Researcher: How does a binder grip a site that mixes positive charges, exposed glycine backbone and a few hydrophobic side chains? The target is a macro domain-containing protein from Lactobacillales, and the design is an 89-residue minibinder.

Target sequence: MIEVILGNISRLPFSVDAIVNAANTALIPGGGVDGALNRVAGPALKKAMAAIGGTPTGTAVITPAFDLAADYVIHAVGPRYRDGKQHEAEQLQSAYEAIFHLAHQQAVQTLALPVLSTGIYNYPKKEAAEILYRVANRPENQNIETKIIVFESTWPPLFEKIIAASS

Starting binder: DEDELDELDFGLDEDDTDELKIKILEVQADEIFDKFGLNVSKSEILNLAKELLSIFKNSKDEEEGKEKAIKFLKKFVKEEKEKKEKEKQ

This is the structural model for those sequences.
Amino acid sequence: MIEVILGNISRLPFSVDAIVNAANTALIPGGGVDGALNRVAGPALKKAMAAIGGTPTGTAVITPAFDLAADYVIHAVGPRYRDGKQHEAEQLQSAYEAIFHLAHQQAVQTLALPVLSTGIYNYPKKEAAEILYRVANRPENQNIETKIIVFESTWPPLFEKIIAASS
Amino acid sequence: DEDELDELDFGLDEDDTDELKIKILEVQADEIFDKFGLNVSKSEILNLAKELLSIFKNSKDEEEGKEKAIKFLKKFVKEEKEKKEKEKQ
């Protein structure tokens, strides 16, 4: 089941089993989602990230969620968008595949995630949303309640079109 | 556009070591330069991160530090864009 929710992923009015962080390869707190999650989670989150020491683009790692309303944070690294010809789509898909792989490994039933790479990394919104939906909608991921948390009101209509086109 | 920098939240924690604060500022600066298509060397990014940390340390509070840091970053981005334009000519 996939649901699109307009909100702030760092301050959800409900708990989930895992929250996805839009991480960078260094696993050092950046701006945007990463900064907001670290601020709410407390200083232990960045220490846990530093202990891992980094992860490549297209991969993900998992930590406890500390003061966030979740059991885990899955730190996923989406690509920086250039021109779409530098394997960006494959790397973004790989990041989502890594998220769901870790979610399955930890028996996560409820998952909240942002649309990776669409903040400062400049991934075009429609293409990024299509990749997210395609991975989240795979049969093997249907048992996870997936909550796509979006910050801007332009996102829900975009996802409605993507979902309708896939029916 | 440099006005997008007004929304920056540097995410520095008072209890973080200076070393960690510099790494956070380096990561954020690198991400910003990439967004604007700017090729800035690792040593320049490190020097910028140190200057940003100095701004925060010499400011009376977080709000003043943020305002000054954003202003400094806008100036740096503008200057790097001008260098890039001249190198293409």

Modeller: Every structure and binding outcome here is computed rather than measured. Each round mutates the reference, meaning the best binder so far, and is judged against it.

Researcher: Take L20Q/K35T, in the binder's second helix. Leu20 rests against target Lys46, while Lys35 touches target Ile120 and hydrogen-bonds to Asn122.

Modeller: Predicted affinity falls, and no reliable bound arrangement emerges. Glutamine may pack less well, or threonine may be too short to reach.

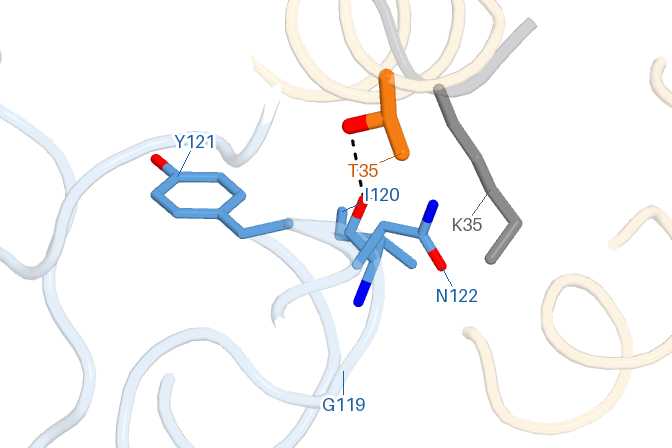
K35T near target Ile120 and Asn122, with the old side chain gray, the new one orange and target residues blue. Here and below, any dashes link polar atoms that lie close in one sampled model; the text counts only contacts that most of the models share.

Researcher: And D9N/V27L? Binder loop residue Asp9 forms a salt bridge with target Arg39, and helical Val27 meets target Ile28.

Modeller: A predicted loss, with the binder's placement uncertain. Removing the charge or crowding the hydrophobic contact could each be responsible.

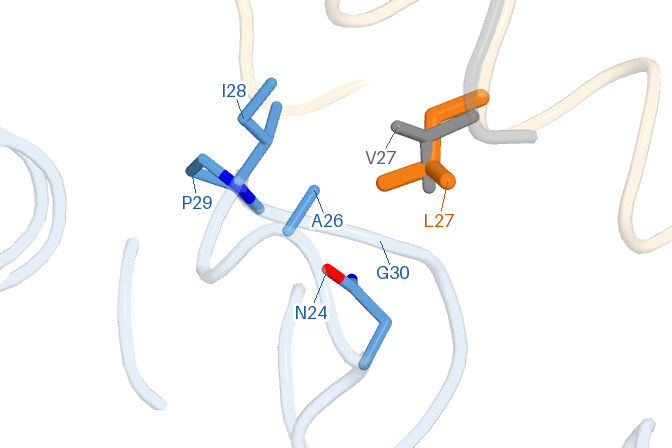
V27L beside target Ile28 and Pro29.

Researcher: L20I/K35D revisits the contacts with target Lys46, Ile120 and Asn122. What happens?

Modeller: Predicted affinity falls steeply, leaving no dependable pose. Aspartate shortens the side chain and reverses its charge, plausibly breaking the hydrogen bond, though isoleucine's branching may also matter.

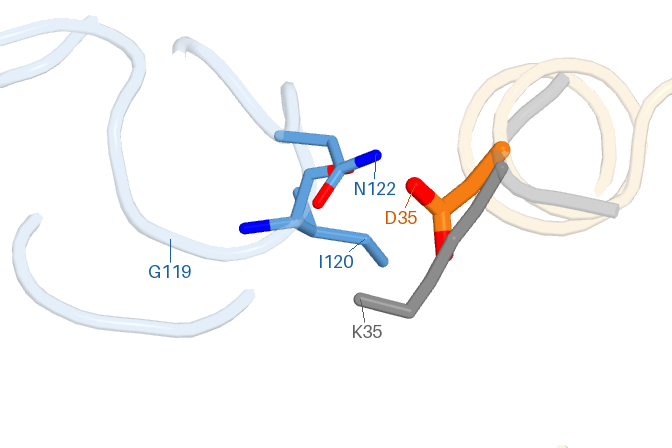
K35D near target Ile120 and Asn122.

Researcher: What about E31I/I32V, in the same helix? Glu31 lies against target Ile120 and Tyr121, hydrogen-bonding to the latter, and Ile32 grazes target Ile120.

Modeller: The predicted loss is large, and the docking unresolved. Isoleucine's side chain cannot hydrogen-bond, and valine offers less surface, so either could contribute.

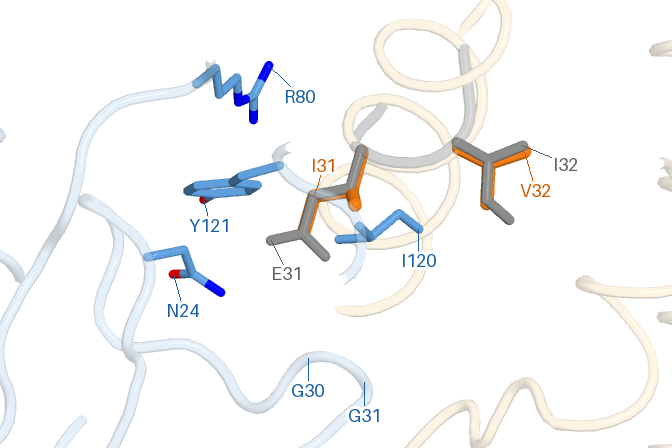
E31I/I32V with target Gly31, Ile120 and Tyr121.

Researcher: In D30Q/D34Y, both helical aspartates hold salt bridges: Asp30 to target Arg80, and Asp34 to target Arg82 while also touching Arg80.

Modeller: Predicted affinity is essentially unchanged, so the reference stays. Gln30 only brushes target Arg80, but Tyr34 contacts target Arg80, Ile120 and Tyr121 and hydrogen-bonds to the Tyr81 backbone. Binder Glu31 trades target Tyr121 for Gly30 and Gly31, and binder Lys35 leaves target Ile120. New packing may offset the lost bridges.

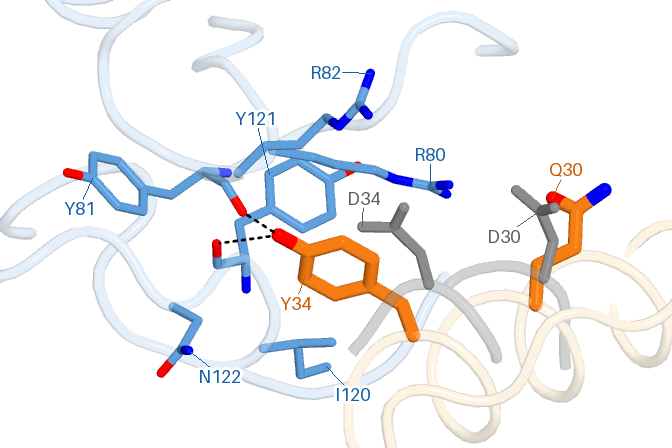
D30Q/D34Y with target Arg80, Tyr81, Arg82 and Tyr121.

Researcher: How does D15Y/K35R fare? Binder loop residue Asp15 has no steady partner, and Lys35 meets target Ile120 and Asn122.

Modeller: It brings a large predicted loss and no trustworthy pose. Arginine keeps the charge, so perhaps its shape fits poorly, or tyrosine disturbs the loop.

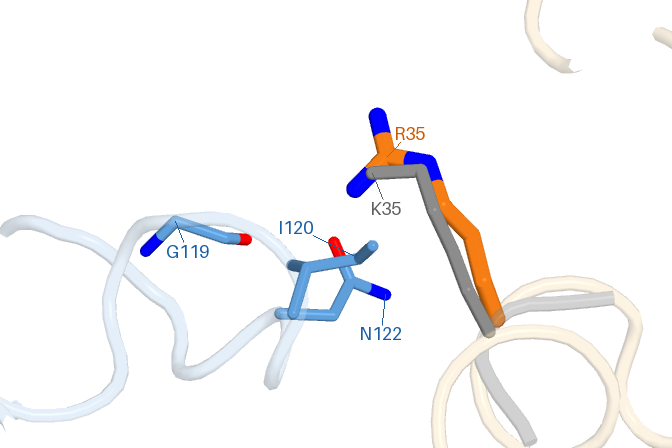
K35R near target Gly119, Ile120 and Asn122.

Researcher: D9E/E31D alters the binder acids facing target Arg39 and the Ile120–Tyr121 pair, respectively.

Modeller: Predicted affinity falls, and the binder cannot be placed reliably. Both charges survive, which suggests that reach matters at one position or both.

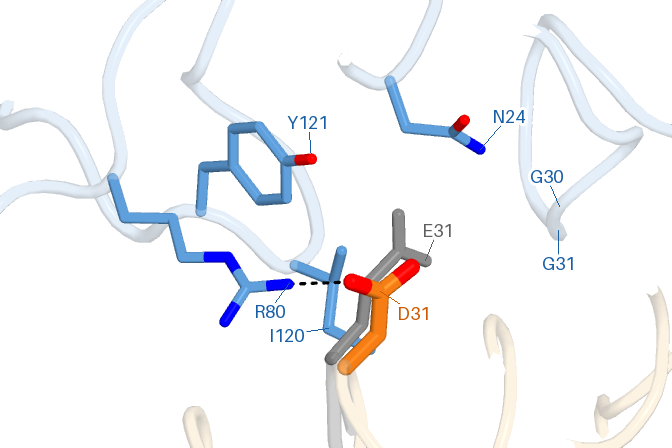
E31D with target Gly31, Ile120 and Tyr121.

Researcher: And V27Y/E31W, where the helix touches target Ile28, Ile120 and Tyr121?

Modeller: A large predicted loss, without a clear binding mode. Two aromatic rings one turn apart may be too bulky for this face.

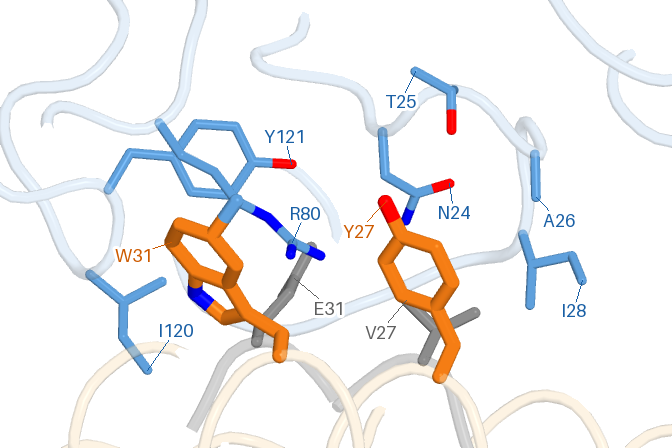
V27Y/E31W with target Ile28, Ile120 and Tyr121.

Researcher: E31Y/D34W replaces the glutamate on target Ile120 and Tyr121 and the aspartate on target Arg80 and Arg82.

Modeller: Predicted affinity falls sharply, and the pose is uncertain. Position 34 accepted a ring earlier, so suspicion leans toward position 31, although tryptophan is bigger than tyrosine.

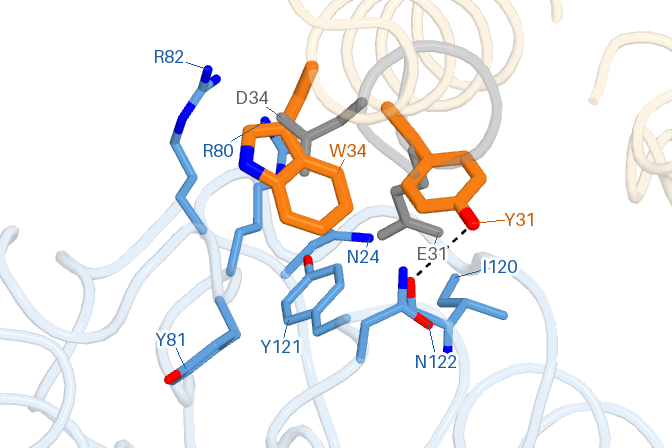
E31Y/D34W with target Arg80, Arg82 and Tyr121.

Researcher: What of I24Y/Q28F? On the binder helix, Ile24 touches target Ile28, and Gln28 touches target Gly30.

Modeller: The result is a large predicted loss, with no convincing complex. The rings may keep the helix from settling against the target's glycine-rich loop.

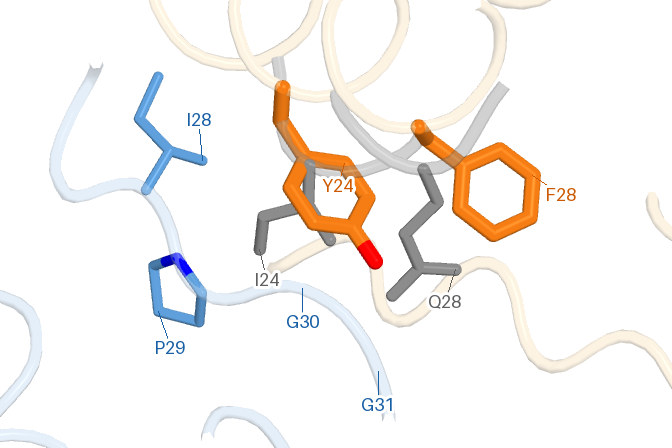
I24Y/Q28F beside target Ile28, Pro29 and Gly30.

Researcher: D13Q/D15E lies in the binder loop. Asp13 forms a salt bridge with target Lys46, while Asp15 has no regular contact.

Modeller: Predicted affinity rises, and this becomes the reference. Gln13 hydrogen-bonds to the backbone of target Asn38 and lies against Gly42 and Pro43, and Glu15 also reaches that proline. Binder Asp9 gains target Gly35 and Ala36, and binder Ile24 gains target Lys46. The longer side chains may seat the loop better, though neither can be credited alone.

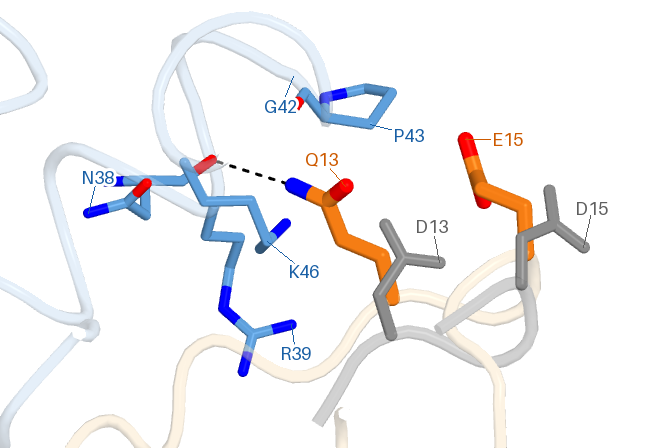
D13Q/D15E with target Asn38, Gly42, Pro43 and Lys46.

Researcher: Then Q28A/D34P? Binder Gln28 now touches target Gly30 and Gly31, hydrogen-bonding to the Gly30 backbone, and binder Asp34 bridges target Arg80 and Arg82.

Modeller: A large predicted loss follows, with no settled pose. Alanine lacks the hydrogen-bonding amide, while proline removes a charge and probably distorts the helix.

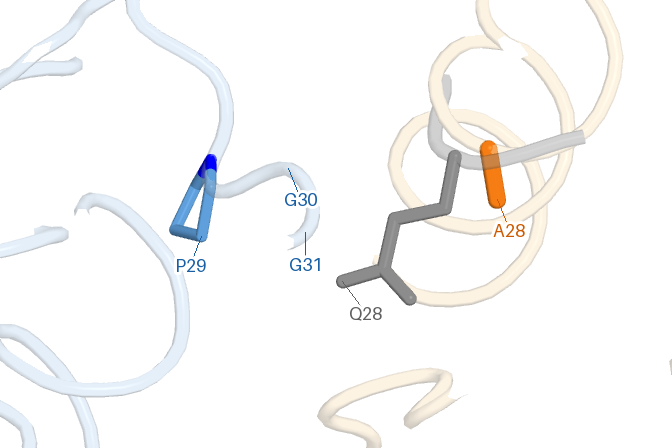
Q28A beside target Pro29, Gly30 and Gly31.

Researcher: D1N/L25F changes the binder's first residue and one in its second helix. Neither steadily touches the target.

Modeller: The predicted gain is large, and both mutations join the reference. Neither new residue makes steady contact either. Binder Gly11 gains a backbone hydrogen bond to target Lys46, binder Gln13 adds one to the target Arg39 backbone, and binder Ile24 leaves target Lys46. These shifts do not clearly explain the gain; an effect on the binder's fold is possible.

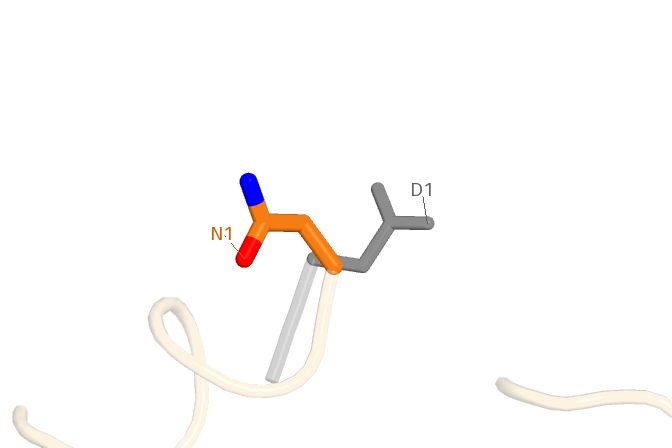
D1N, with no target residue close enough to be drawn.

Researcher: How about G11D/I24R? Binder Gly11 makes that loop backbone bond to target Lys46, and Ile24 now rests on target Pro29.

Modeller: Predicted affinity falls a long way. Asp11 bridges to target Arg39, and Arg24 touches target Ile28 but sits near positive Lys46, which binder Gln13 now hydrogen-bonds. Binder Glu7 loses target Phe151, and binder Asp9 loses target Gly35 and Ala36. Charge repulsion or a reshaped loop could be the cause.

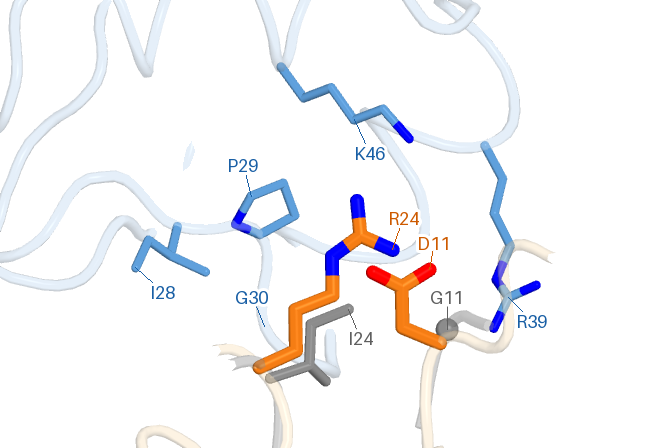
G11D/I24R, with the old binder laid onto the new pose, near target Ile28, Arg39 and Lys46.

Researcher: And D9N/Q28Y? Binder Asp9 meets target Gly35, Ala36 and Arg39, while Gln28 hydrogen-bonds to the backbone of target Pro29 and Gly30.

Modeller: That gives a large predicted loss. Asn9 keeps target Gly35 and Ala36, but Arg39 pairs with binder Glu62 instead. Tyr28 touches only target Gly31, and binder Glu7 leaves target Phe151. The missing polar contacts are a likely cost.

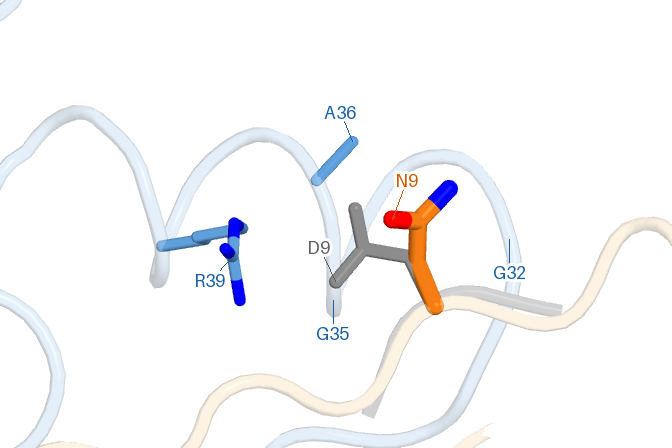
D9N with target Gly35, Ala36 and Arg39.

Researcher: I24R/I32V replaces the helical isoleucines lying on target Pro29 and Ile120, respectively.

Modeller: Predicted affinity falls heavily. Arg24 touches target Ile28 and hydrogen-bonds to the Pro29 backbone, while Val32 only skims target Ile120. Binder Gln13 and Glu15 engage target Lys46, binder Asp9 shifts from target Gly35 and Ala36 to Gly31, and binder Glu7 loses target Phe151. The new polar contacts apparently cannot make up for disturbed packing.

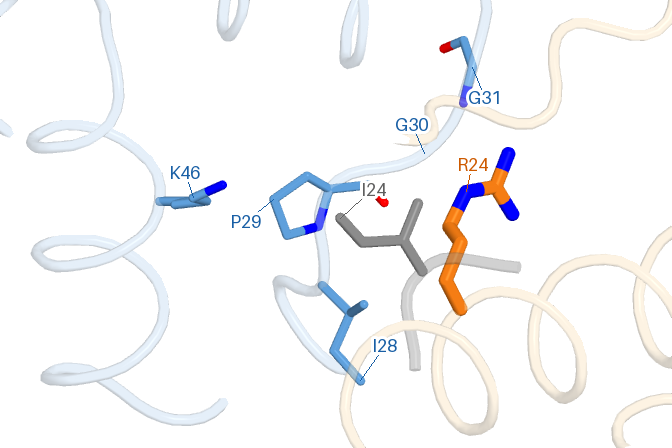
I24R with target Ile28, Pro29 and Lys46.

Researcher: Which design is best overall?

Modeller: The one carrying D1N/D13Q/D15E/L25F, a large predicted gain over the start, with a confidently modelled interface.

Final binder: NEDELDELDFGLQEEDTDELKIKIFEVQADEIFDKFGLNVSKSEILNLAKELLSIFKNSKDEEEGKEKAIKFLKKFVKEEKEKKEKEKQ

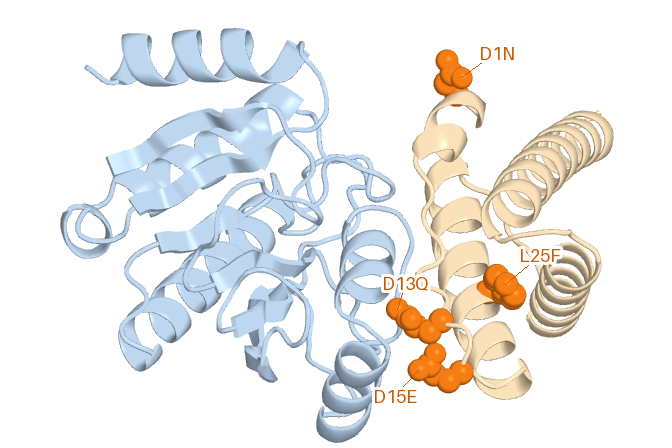
The whole final complex, target pale blue and binder pale orange, with side chains that differ from the start as orange spheres.

Researcher: So what does this target want?

Modeller: The predictions favor a binder loop and helix working together. In the loop, they favor aspartate at 9 for target Arg39, glycine at 11 and an acid at 16 for target Lys46, and the longer Gln13 and Glu15 around target Pro43.

Along the helix, they favor aliphatic side chains at 20, 24, 27 and 32, glutamine at 28 for the target's exposed backbone, and Glu31 and Lys35 for target Ile120 through Asn122. Acids at 30 and 34 pair with the target's arginines, though glutamine and tyrosine together do about as well. Binder Asn1 and Phe25 are favored as a pair despite making no steady contact.

They argue against aromatic rings at 28 or 31, arginine at 24, proline within the helix, and replacing Asp9 or Lys35. Since every mutation came with a partner, each single-position preference remains an inference.